The target is the putative glyoxalase superfamily protein PhnB from Actinocorallia: MSKPSIYPVVPYRDVAGAIAFLCEALGFAPHLVVKDPAGRVQHAELALDDGAGGLVMPIESADPAPMWLIVRVADLDGHHARAVAAGARVLHEPRATGYGGRDYTVVDPAGHHWTVSTYDPYAPVS

The starting nanobody, numbered sequentially along the chain, is: QVQLVESGGGLVQAGGSLRLSCAASGRTLSEFTVGWFRQAPGKERDIVAAIVISSGSTYYADSVKGRFTISRDNAKNTVYLQMNSLKPEDTAVYYCNATLSKSYSGQRESSWGQGTQVTVSS

The two are predicted to dock like this:
Amino acid sequence: MSKPSIYPVVPYRDVAGAIAFLCEALGFAPHLVVKDPAGRVQHAELALDDGAGGLVMPIESADPAPMWLIVRVADLDGHHARAVAAGARVLHEPRATGYGGRDYTVVDPAGHHWTVSTYDPYAPVS
Amino acid sequence: QVQLVESGGGLVQAGGSLRLSCAASGRTLSEFTVGWFRQAPGKERDIVAAIVISSGSTYYADSVKGRFTISRDNAKNTVYLQMNSLKPEDTAVYYCNATLSKSYSGQRESSWGQGTQVTVSS
């Protein structure tokens, strides 16, 4: 699989809390987290271990603007069960889309939207 | 309001089994997703397994796949965690959580149990 050309930088007022939420609720794992001696996060890269190599980069921002991201997962129903149990705000239950696959959407504590999907934009159109 | 009571923890030898129970009262769990979490001393609370009560869909953390099974008994308003092939690394306080599966308006009802200790000796 080729490596992605785009790595979203996602702004948060509380980066440490965001990393905890993204990992626990949305299944991200730290690829790299760099902290200063006081424990403040200086740089973070989180992976969703789907074999494609995508990363997101939470950063500190005093006034984070909302983003909408789509992430692809193999086990949508398991991902959804985990997210709800971890306290994620789910906008709708997993559902089929009109263009293939299934998805659901989470709003994180900073107001960013995460659409979690099985849709593969590179799959042949049927 | 849903109230949750965990039970079934205890001391067990490595390789042994325990079954944890999360009994709910006040409301039925039918609209809820139930999760089991654990917290070892000095560590953050981690999700172990979850079940969407209405659909039966389940989630397992990689560290417990194949060893733990989450299940429901809707008649008893209870969720179970069957823990087999226990390892010392599974030692923790285990908590259940019930969270409304649908929160479209931002209203989220979530309740935690008191926790039950699981200790696995080598």

All the structures and binding outcomes here come from computation, and none has been measured.

The first step is Y59R. Predicted outcome: a large loss of affinity. The binder's Y59, in CDR2, rests against target G78 and R82 and hydrogen-bonds to R82. With arginine there, the binder cannot be placed reliably. Trading a flat ring for a positive charge beside another arginine probably costs packing and adds repulsion.

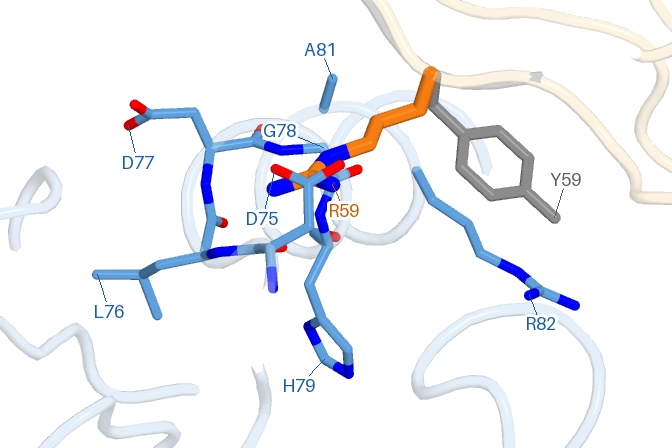
Y59R overlaid on the earlier pose near target G78, A81 and R82, with the old side chain gray, the new one orange and target residues blue. Throughout, dashed lines are the polar contacts of just the one model drawn; some don't hold up in repeat predictions, and the text doesn't count them.

It seems that T33R, placed in the parent sequence, is very unfavorable to predicted binding. T33 in CDR1 lies against the target's helical residues V84 and A85, while the variant has no dependable docking position. A long, charged side chain is likely a poor fit for these small nonpolar groups.

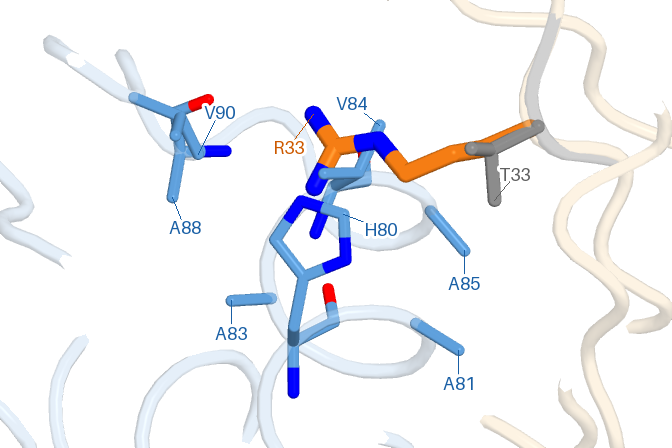
T33R overlaid on the earlier pose near target A81, V84 and A85.

With G35R+Y104R, the binder's modelled affinity drops steeply. G35 in CDR1 only grazes target A85, and Y104 in CDR3 leans on target H92. The variant's placement is uncertain. Arginine could crowd the helix at 35 or give up useful ring packing at 104, but the effects cannot be separated.

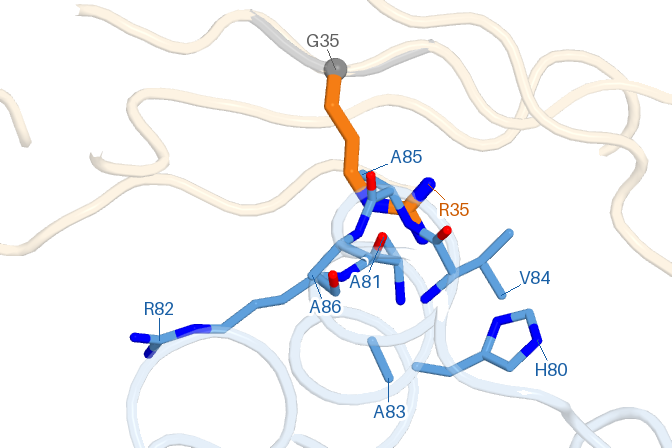
G35R overlaid on the earlier pose near target A81, V84 and A85.

Next is G106I, and the prediction is a loss of affinity. G106 in CDR3 just brushes target R89, and the isoleucine variant has no well-defined binding position. So faint a contact explains little, though the loop may need glycine's backbone freedom.

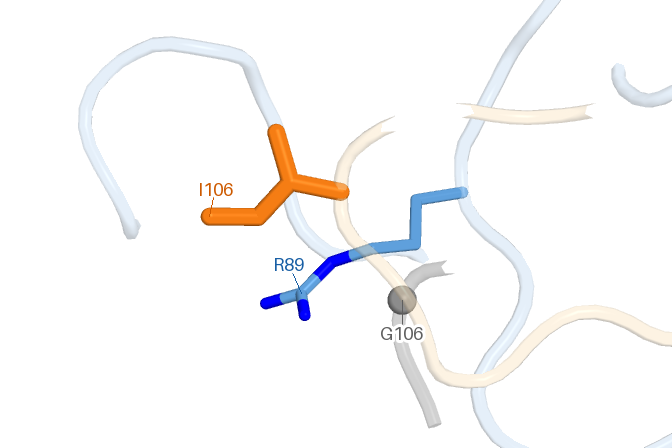
G106I beside target R89.

R108S appears favorable to binding in the model. R108 in CDR3 hydrogen-bonds to the backbone of target A88, whereas serine only skims G87 and A88. Elsewhere, the binder's N97 gains a hydrogen bond to the backbone of target A85. The shorter side chain may let the binder settle closer to the end of the helix. R108S joins the parent sequence.

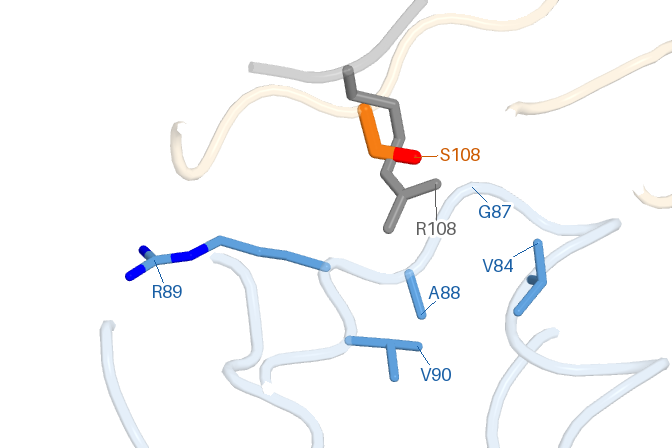
R108S beside target G87, A88 and R89.

Where Y59A is made, predicted affinity falls sharply. Alanine has neither the ring that covers target G78 and R82 nor the hydroxyl, and the binding position becomes uncertain. Since no charge is introduced this time, losing tyrosine's contacts seems to be damaging in itself.

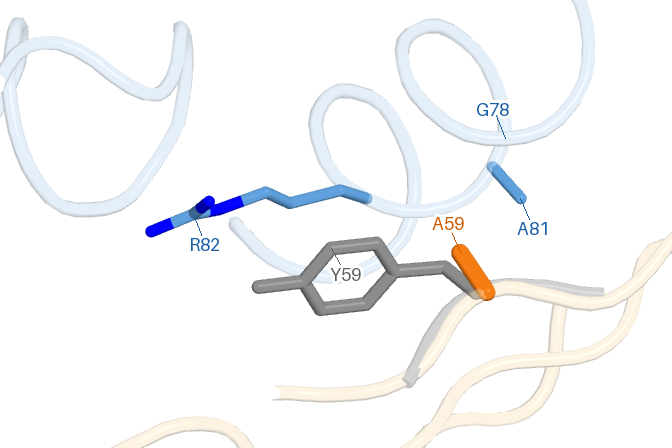
Y59A overlaid on the earlier pose near target G78, A81 and R82.

For G35V+N97V, the computed outcome is a large loss of affinity. Both positions face target A85, G35 with a faint contact and N97, in CDR3, with its backbone hydrogen bond. No trustworthy complex emerges. Valine's side chain cannot make that bond, and it adds bulk at 35, so either replacement could be responsible.

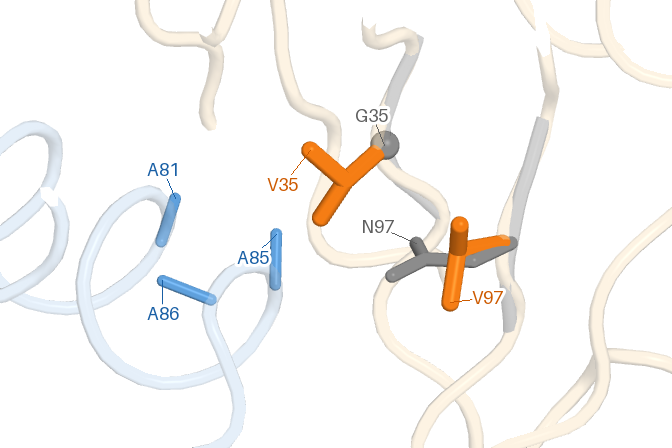
G35V+N97V overlaid on the earlier pose near target A81, A85 and A86.

T33S+Y59G looks strongly unfavorable to predicted binding. In the parent sequence, T33 now sits against target A81, V84 and A85, and Y59 still covers G78 and R82. The variant gives up threonine's methyl group and the whole tyrosine side chain, and its placement is unresolved. Given Y59A, the missing ring could be enough, so T33S cannot be judged.

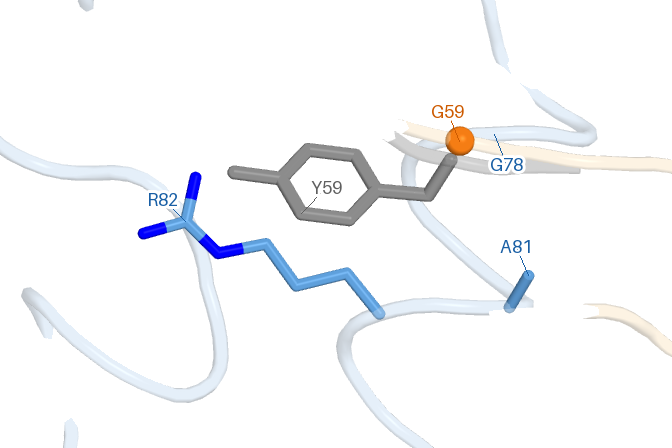
Y59G overlaid on the earlier pose near target G78, A81 and R82.

With Y59F+T99V, modelled affinity climbs. Phenylalanine keeps the contact with target G78 and R82 without the hydrogen bond, so that bond appears dispensable. In CDR3, T99 touches target V84, and valine extends this to A85. Swapping a hydroxyl for a methyl plausibly suits that nonpolar patch, though neither replacement can claim the gain alone. Both are carried forward.

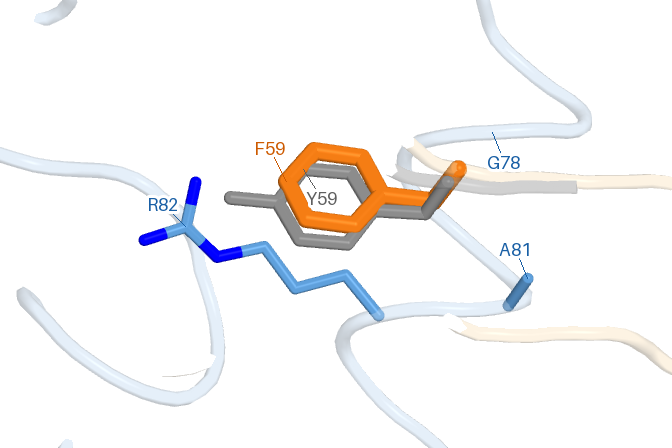
Y59F beside target G78, A81 and R82.

The next step is F59N. Predicted outcome: a large loss of affinity. The binder docks differently, with position 59 leaving target G78 and R82 to touch V84 and hydrogen-bond to the backbone of V84 and A85. These new bonds belong to a different, poorer arrangement, which suggests that the ring helps hold the original one in place.

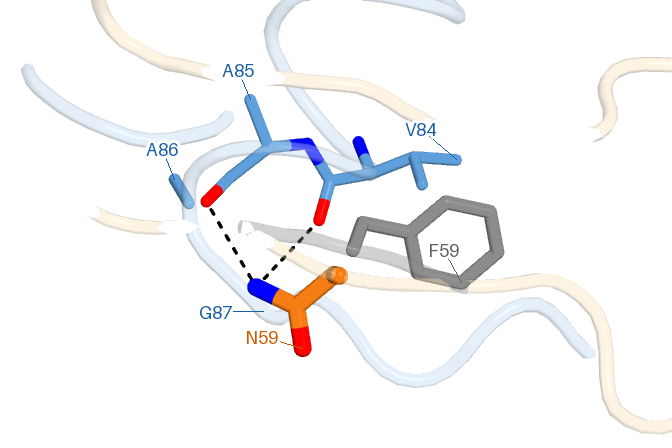
F59N near target V84 and A85, with the old binder overlaid on the new pose.

S105T+G106D comes out as very unfavorable to computed binding. Both CDR3 positions start in faint contact with target R89. T105 has no consistent partner, and D106 only brushes R89, forming no salt bridge despite the opposite charges. The contacts do not explain so large a loss, although a disturbed loop shape might.

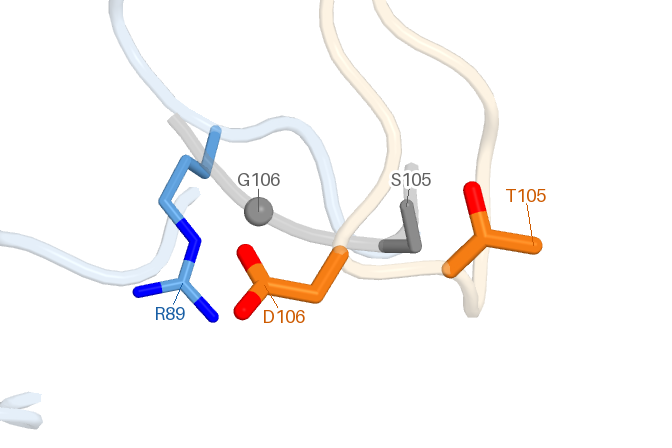
S105T+G106D beside target R89.

Where F59L+S105T is made, expected affinity drops steeply. The parent's F59 lies on target G78 and R82 and its S105 grazes R89, while the variant cannot be positioned with any certainty. Leucine is hydrophobic but lacks a flat face, which may matter here. However, S105T is in the previous losing pair too, so the blame stays open.

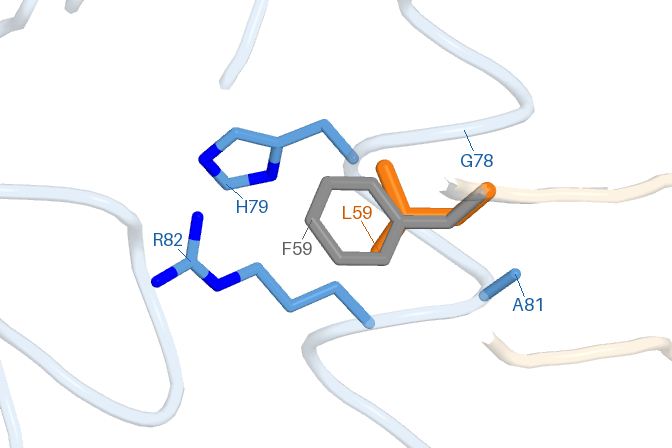
F59L overlaid on the earlier pose near target G78, A81 and R82.

For A50S, the prediction is a large loss of affinity. A50 in CDR2 meets target A81, alanine against alanine, and with serine the docking becomes unreliable. The added hydroxyl is small, but burying it in a snug nonpolar contact without a hydrogen-bond partner would be costly.

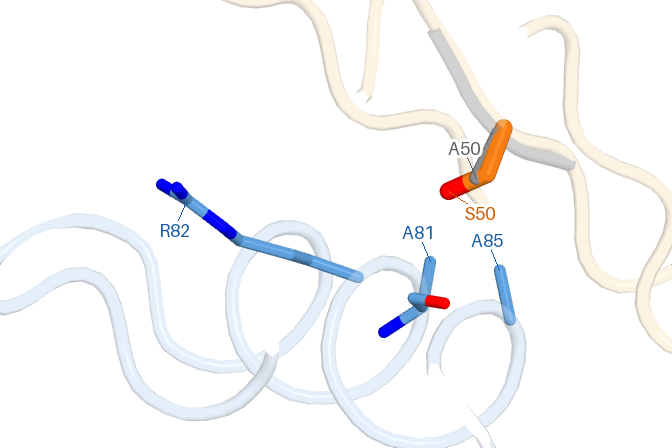
A50S overlaid on the earlier pose near target A81, R82 and A85.

It seems that N97Q+K102P is highly unfavorable to modelled binding. The longer glutamine loses N97's hydrogen bond to the backbone of target A85 and only grazes that residue. Further along CDR3, K102 forms a salt bridge with target E93, which proline hardly reaches. Proline also restricts the loop backbone. Any of these changes could contribute.

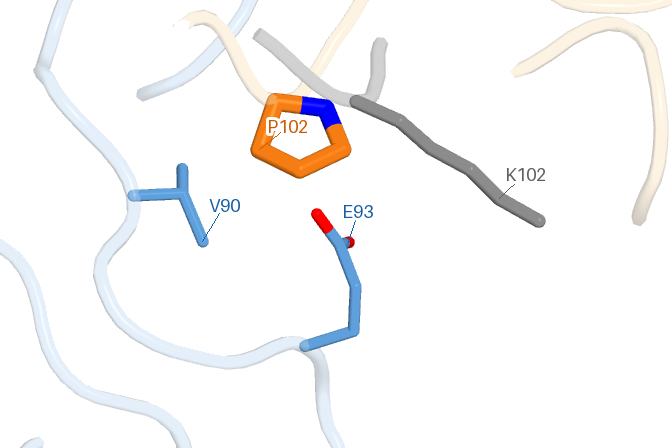
K102P beside target V90 and E93.

With S101T, the binder's predicted affinity rises. S101 in CDR3 lightly touches target V84, and threonine lightly touches both H80 and V84. The extra methyl may fill a little space or steady the loop, but such faint contacts do not settle the reason. The replacement is kept.

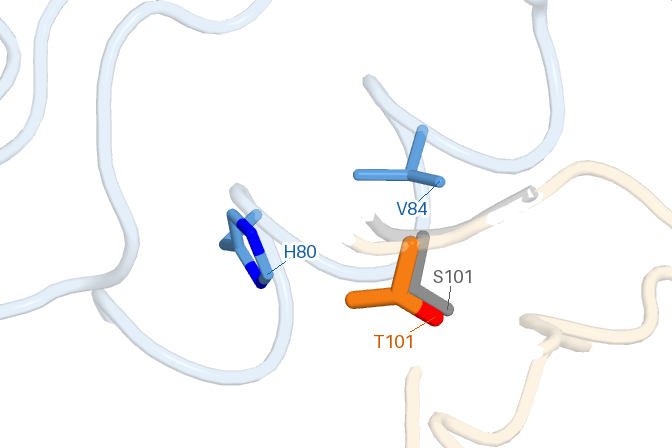
S101T beside target H80 and V84.

The best design overall carries Y59F+T99V+S101T+R108S. It is predicted to bind far better than the starting nanobody, with a confidently modelled interface: QVQLVESGGGLVQAGGSLRLSCAASGRTLSEFTVGWFRQAPGKERDIVAAIVISSGSTFYADSVKGRFTISRDNAKNTVYLQMNSLKPEDTAVYYCNAVLTKSYSGQSESSWGQGTQVTVSS

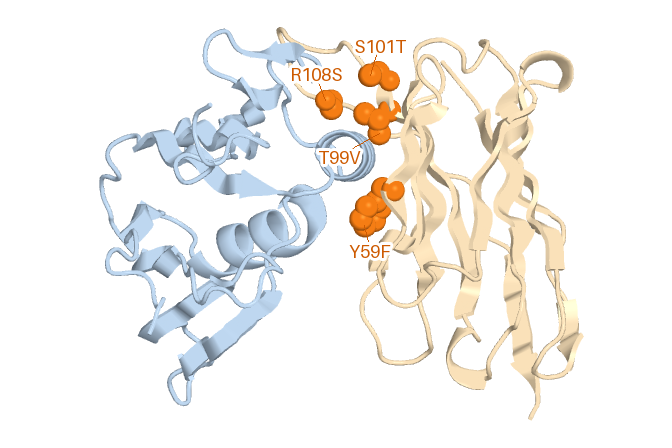
The whole final complex, with the target pale blue, the binder pale orange and the side chains that differ from the start as orange spheres.

The predictions favor a binder that fits closely over the target helix bearing G78, A81, R82, V84 and A85. That means an aromatic ring at binder position 59 against G78 and R82, with no hydroxyl required, and compact, largely nonpolar side chains at T33, A50, V52 and V99 over A81, V84 and A85. Framework residues F37 and I47 add contacts with A85 and R82, though neither is varied here.

Polar interactions fit best at the end of the helix and along the following target loop. In the final model, the binder's N97 hydrogen-bonds to the backbone of A85, and S108 lies against G87 and now bonds to the backbone of A88. K102 pairs with E93, while Y104 rests on L91 and H92 and hydrogen-bonds to E93. Serine is preferred to arginine at binder position 108, and threonine to serine at 101.

The predictions disfavor arginine at binder position 33, serine at 50 and loss of the ring at 59. Glycine is the safer choice at 106 and probably at 35. Replacements at 35, 97, 102, 104 and 105 lose only as members of pairs, so the case for leaving each of those alone is less certain.